The target is UPF0102 protein L21SP5_01635, from Bacteroidota.

Target sequence: MSQHSETGKWGEALAVDFFAKKKFKIEATNWHWHNKEIDLIVSNQREIIFVEVKTRTAGVLAKPEEALTRAKQKHLLQAANAYIIDHDINKEARFDVITIWINGKQHNLKHTPNAFGPQW

Starting nanobody, numbered sequentially along the chain like the target: QVQLQESGGGLVQAGGSLRLSCAASERTSSTYSMGWFRQGPGKEREFAAAIIWRGGRTYYADSVKGRFTISRDNDKNTVYLQMNSLKPDDTAVYYCAASTLNIPNAIGNEGYYAYWGQGTQVTVSS

Every structure and binding outcome here is computed, and none has been measured.

Problem: How does R54N+S99Y affect the starting nanobody, the first template?

Solution: Computed binding goes down, and the mutant cannot be placed reliably on the target. In the template, Arg54 in CDR2 has no lasting contact and Ser99 in CDR3 only grazes the target's Asn81. A tyrosine ring may crowd that spot, though the two mutations cannot be separated.

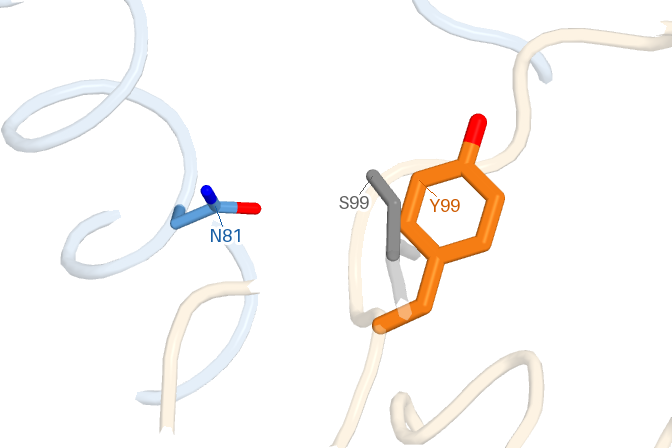
S99Y is shown near Asn81, with the old side chain gray, the new one orange and target residues blue. Each close-up shows one of several predicted models, with close polar atoms joined by dashes; the discussion ignores those that don't recur across predictions.

Problem: What does L101Y+Y115M do in CDR3?

Solution: It is predicted to impair binding, leaving no dependable pose. The template's Leu101 rests against the target's Asn81 and Ile84, while its Tyr115 brushes Ile85. Tyrosine may be too bulky or polar to replace the leucine, but removing the ring at 115 could also matter.

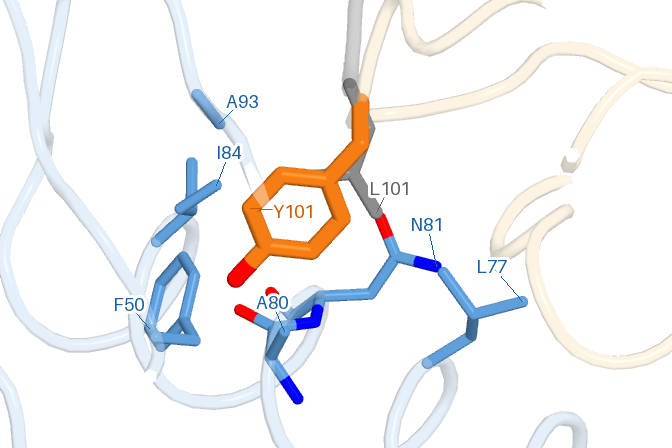
L101Y is overlaid on the template's pose near target residues Leu77, Ala80, Asn81 and Ile84.

Problem: How does the CDR3 mutant S99R+G108T+E110D fare?

Solution: It is a poorer predicted binder, with an uncertain placement. The template's Glu110 forms a salt bridge with the target's Lys74, which the shorter aspartate might struggle to reach. The other mutations add bulk where Ser99 skims the target's Asn81 and Gly108 skims Arg70 and Trp120.

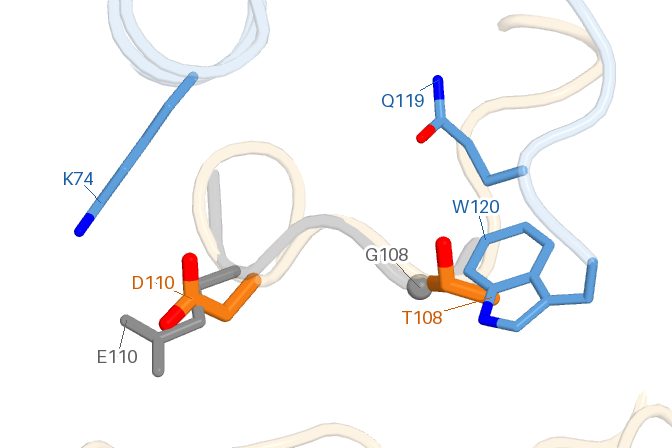
E110D and G108T are overlaid on the template's pose near the target's Lys74, Gln119 and Trp120.

Problem: What follows from T100S+N102Y+N109W, also in CDR3?

Solution: Predicted binding is reduced, and no convincing complex emerges. The template's Thr100 hydrogen-bonds to the target's Asn81, Asn102 lightly touches Glu92 and Ala93, and Asn109 lies against Lys74 and Leu77. One possibility is that the two new aromatic rings do not fit.

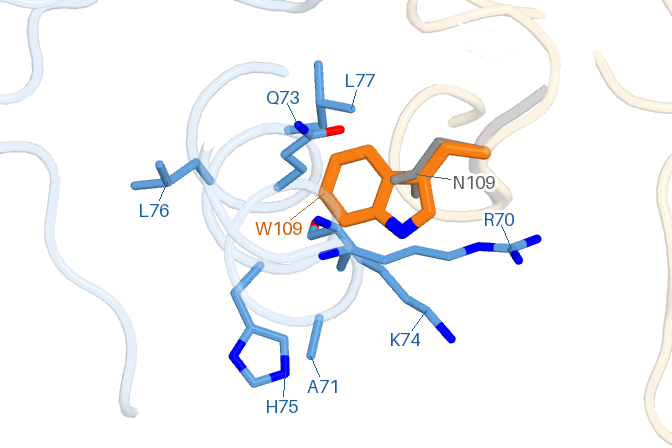
N109W is overlaid on the template's pose near the target's Arg70, Lys74 and Leu77.

Problem: What happens with N105T+G111D in CDR3?

Solution: Computed binding goes up sharply, and this mutant becomes the template. Asp111 keeps the glycine's backbone hydrogen bond to the target's Asn81. It adds a salt bridge with Lys74, a hydrogen bond to Gln78 and packing against both and Leu77, so an acid appears to suit this helical face.

Thr105 gives up the asparagine's packing and its hydrogen bond to the backbone of the target's Phe116, and only brushes Gly117 and Trp120. Elsewhere, the binder's Ile103 and Ala106 lose contacts, while its Asn102 gains a backbone-to-backbone hydrogen bond with the target's Ala93. The new contacts point to Asp111, but neither mutation is tested alone.

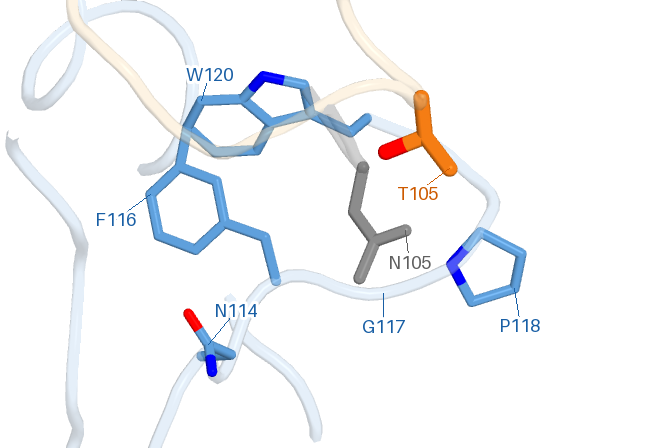
N105T is shown near the target's Phe116, Gly117 and Trp120.

Problem: How does this template respond to N102R+P104E in CDR3?

Solution: The modelled interface deteriorates, and the pose shifts. Arg102 retains the backbone bond to the target's Ala93 and adds packing along Asn90, Lys91 and Glu92. Glu104 grazes the target's Trp120, where proline had no steady contact. The binder gains hydrogen bonds to Asp88 and Asn81, but its Arg54 loses a salt bridge with Glu92 and its Ile103 leaves Phe116. Those losses, or a looser loop without proline, may outweigh the gains.

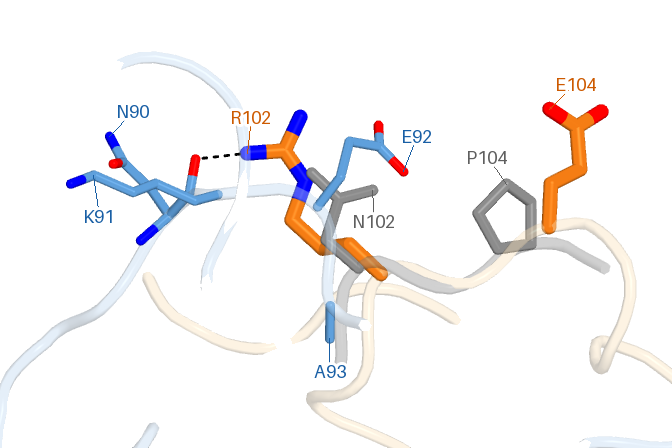
N102R and P104E are shown near target residues Asn90 to Ala93, with the old binder overlaid on the new pose.

Problem: What about N102R+D111L?

Solution: Predicted binding is greatly reduced, with no trustworthy pose. Leucine cannot reproduce Asp111's salt bridge to the target's Lys74 or its side-chain hydrogen bonding. Since Arg102 still bonds to the target's Ala93 in the previous mutant, the missing acid is the likelier cause.

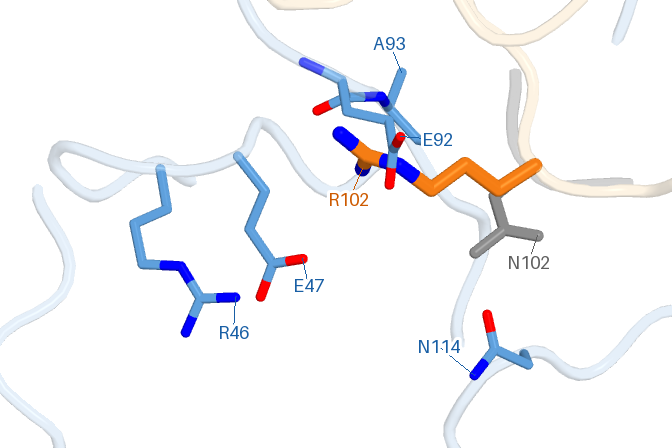
N102R is overlaid on the template's pose near the target's Glu92 and Ala93.

Problem: What is the effect of T105I+D111T+Y115S?

Solution: The mutant is a much poorer predicted binder and has no well-defined placement. Threonine removes the charge that pairs the binder's Asp111 with the target's Lys74. The template's Thr105 only brushes the target's Gly117 and Trp120, and its Tyr115 only brushes Ile84 and Ile85.

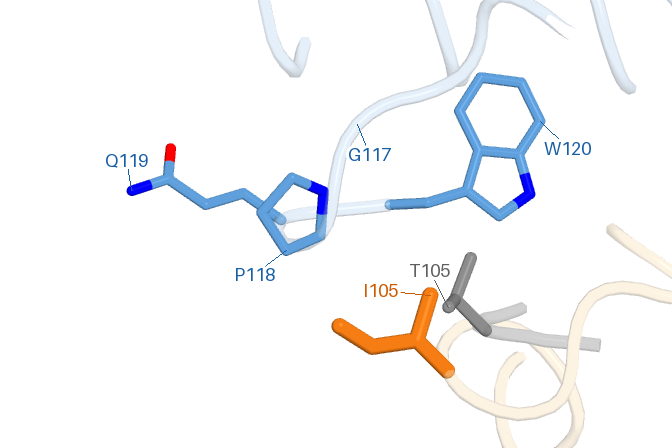
T105I is overlaid on the template's pose near target residues Gly117 to Trp120.

Problem: And T105I+Y115S, with Asp111 left in place?

Solution: Computed binding again goes down steeply, and the pose remains unresolved. This pair is therefore enough without D111T. The light contacts of the binder's Thr105 and Tyr115 do not explain so large an effect.

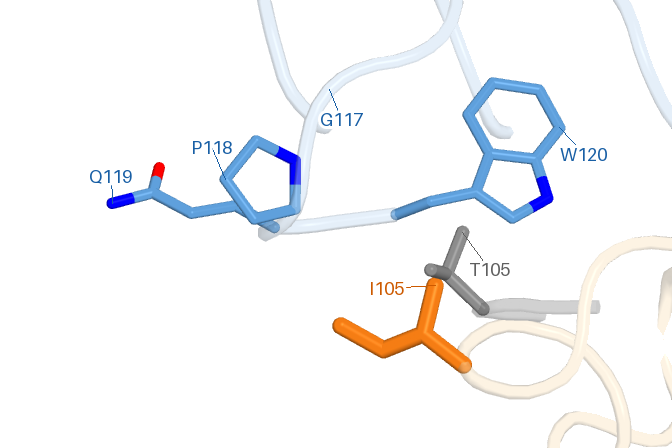
T105I is overlaid on the template's pose beside the target's Gly117, Pro118, Gln119 and Trp120.

Problem: What does T100A+T105S+A106M do in CDR3?

Solution: The modelled interface improves greatly, in a shifted pose, and this mutant is the new template. The binder's Thr100 had a backbone bond to the target's Ala93; Ala100 instead bonds through its backbone to Asn81 and nestles against Ile84 and Ile85. Ser105 makes a backbone hydrogen bond with the target's Trp120, and Met106 reaches Leu77, where alanine had no steady contact.

The binder's Ser99 now hydrogen-bonds to Asn81, and its Leu101 gains Leu77 and Ala80, although the Arg54 salt bridge and Ile103's contact with Phe116 disappear. Smaller side chains at 100 and 105 and a longer nonpolar one at 106 plausibly seat the loop better on the helix, but the credit belongs to the set.

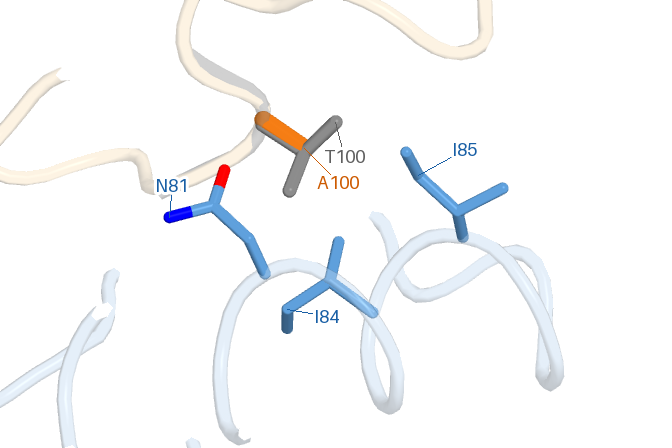
T100A is shown near the target's Asn81, Ile84 and Ile85, with the old binder overlaid on the new pose.

Problem: How does I103V+Y112W+Y115F change this template's CDR3?

Solution: It is predicted to impair binding severely. Ile103 lies against the target's Ala93 and Phe95, whereas the shorter valine only grazes Ala93. Phe115 keeps the target's Ile85 but loses Asn81. Trp112 packs against Leu77 and Phe95, improving on tyrosine's light touch, yet the binder's Met106 loses Leu77 and its Ser99 loses the bond to Asn81. The larger ring may displace useful neighbours.

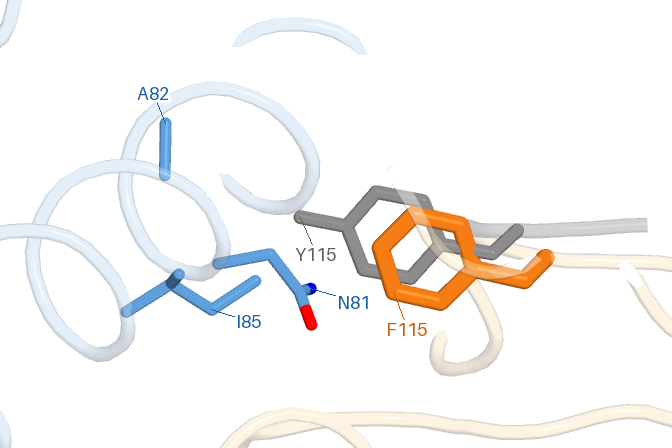
Y115F is shown near the target's Asn81, Ala82 and Ile85.

Problem: What comes of L101A+Y115F?

Solution: Computed binding goes down heavily, and no credible pose is found. The template's Leu101 sits among the target's Leu77, Ala80, Asn81 and Phe95, a mostly nonpolar site that alanine probably underfills. Removing the hydroxyl of the binder's Tyr115, which lies against Asn81 and Ile85, may contribute.

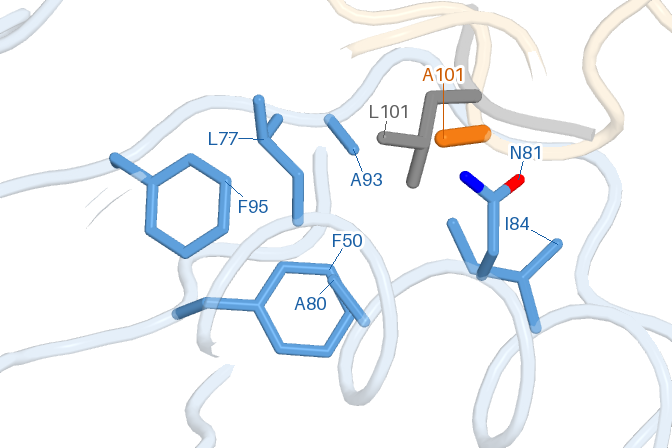
L101A is overlaid on the template's pose near the target's Leu77, Ala80, Asn81 and Phe95.

Problem: How does A100V+A114T in CDR3 compare?

Solution: Predicted binding is reduced, and the binder moves. Val100 keeps the target's Ile84 but loses Ile85 and trades the backbone bond to Asn81 for one to Ala93. Thr114 adds a hydrogen bond to Asn81 and packing against Ile85, and the binder's Ser30 and Arg54 gain contacts. However, its Ser99 loses Asn81 and its Leu101 leaves Leu77 and Ala80. The arrangement resembles that with Thr100, suggesting that a branched side chain here hinders close seating on the helix.

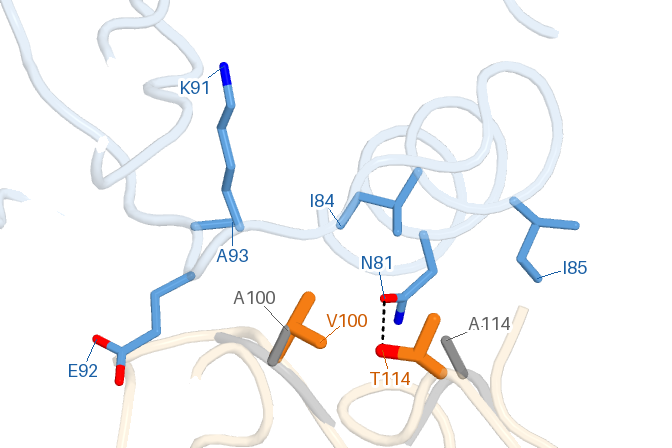
A100V and A114T are shown near the target's Asn81, Ile84, Ile85 and Ala93, with the old binder overlaid on the new pose.

Problem: What results from L101M+D111E?

Solution: This is a far poorer predicted binder, whose position on the target is uncertain. In this template, Asp111 forms its salt bridge with the target's Arg70. Glutamate keeps the charge and methionine keeps Leu101's nonpolar character, so length or shape probably matters at one or both sites.

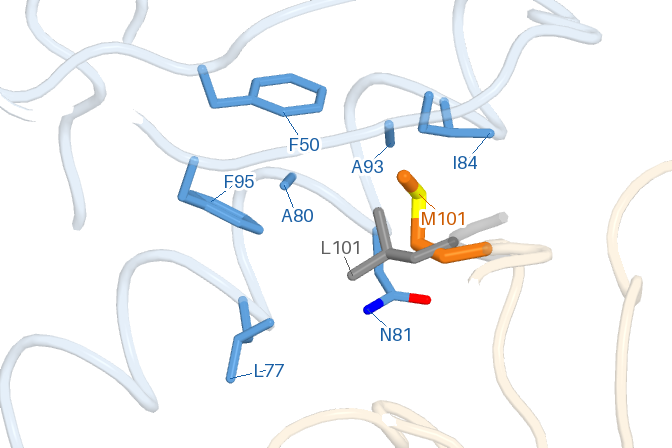
L101M is overlaid on the template's pose near the target's Leu77, Ala80, Asn81 and Phe95.

Problem: What does Y59W+Y115E do across CDR2 and CDR3?

Solution: The modelled interface deteriorates markedly. Trp59 just reaches the target's Trp120, where tyrosine had no lasting contact, while Glu115 gives up the packing against Asn81 and Ile85. The binder's Leu101 loses Leu77 and its Asn102 loses Lys91, though Pro104 and Met106 gain contacts. An acid is probably a poor substitute for a ring beside the nonpolar Ile85.

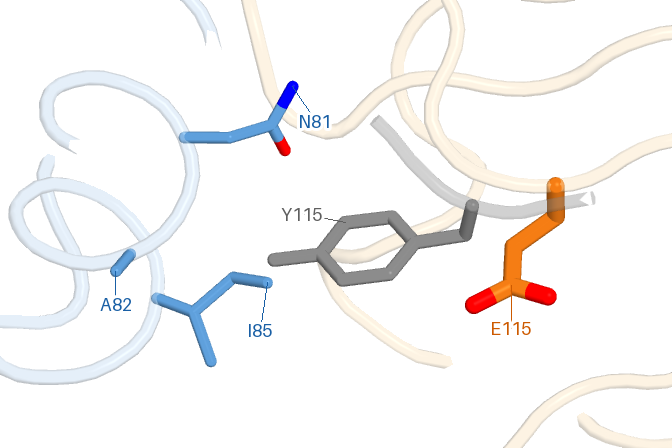
Y115E is shown near the target's Asn81, Ala82 and Ile85.

Problem: How does the CDR3 mutant N102E+I103V+I107V fare?

Solution: Computed binding goes down. Glu102 preserves the backbone bond to the target's Ala93 but loses Lys91 and brings a negative charge close to Glu92. Val103 no longer reaches the target's Phe95, and Val107 loses Trp120. The binder's Leu101 also leaves Leu77, while Arg54, Pro104 and Met106 gain contacts. Repulsion and thinner packing are both plausible causes.

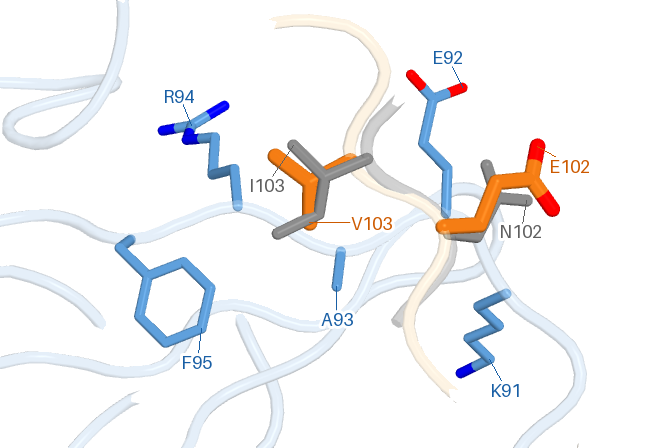
N102E and I103V are shown near the target's Lys91, Glu92, Ala93 and Phe95.

The best design carries T100A+N105S+A106M+G111D. It is a far better predicted binder than the start, with a confidently modelled interface.

Final sequence: QVQLQESGGGLVQAGGSLRLSCAASERTSSTYSMGWFRQGPGKEREFAAAIIWRGGRTYYADSVKGRFTISRDNDKNTVYLQMNSLKPDDTAVYYCAASALNIPSMIGNEDYYAYWGQGTQVTVSS

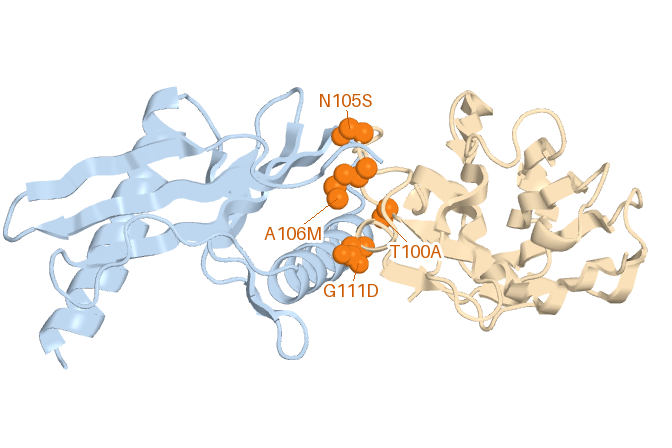
The final complex shows the target in pale blue, the binder in pale orange and side chains that differ from the start as orange spheres.

The predictions favor a CDR3 seated closely on the target's helix from Leu77 to Ile85, though every preference is inferred from combined mutations. On the binder, that means a small alanine at 100, leucine at 101, a long nonpolar methionine at 106 and tyrosine at 115, with Ser99 hydrogen-bonding to the target's Asn81.

Around this core, the binder's Asn102 pairs with the backbone of the target's Ala93, and its Ile103 reaches Phe95. The binder's Phe47, Ile107 and small Ser105 meet the target's Trp120, while its acidic Glu110 and Asp111 pair with Arg70.

The predictions disfavor bulk at binder positions 99 and 100, replacing Leu101, Asp111 or Tyr115, shortening Ile103 or Ile107, and placing an acid beside the target's Glu92. Extra contacts at the edge do not appear to make up for loosening the hold on the helix.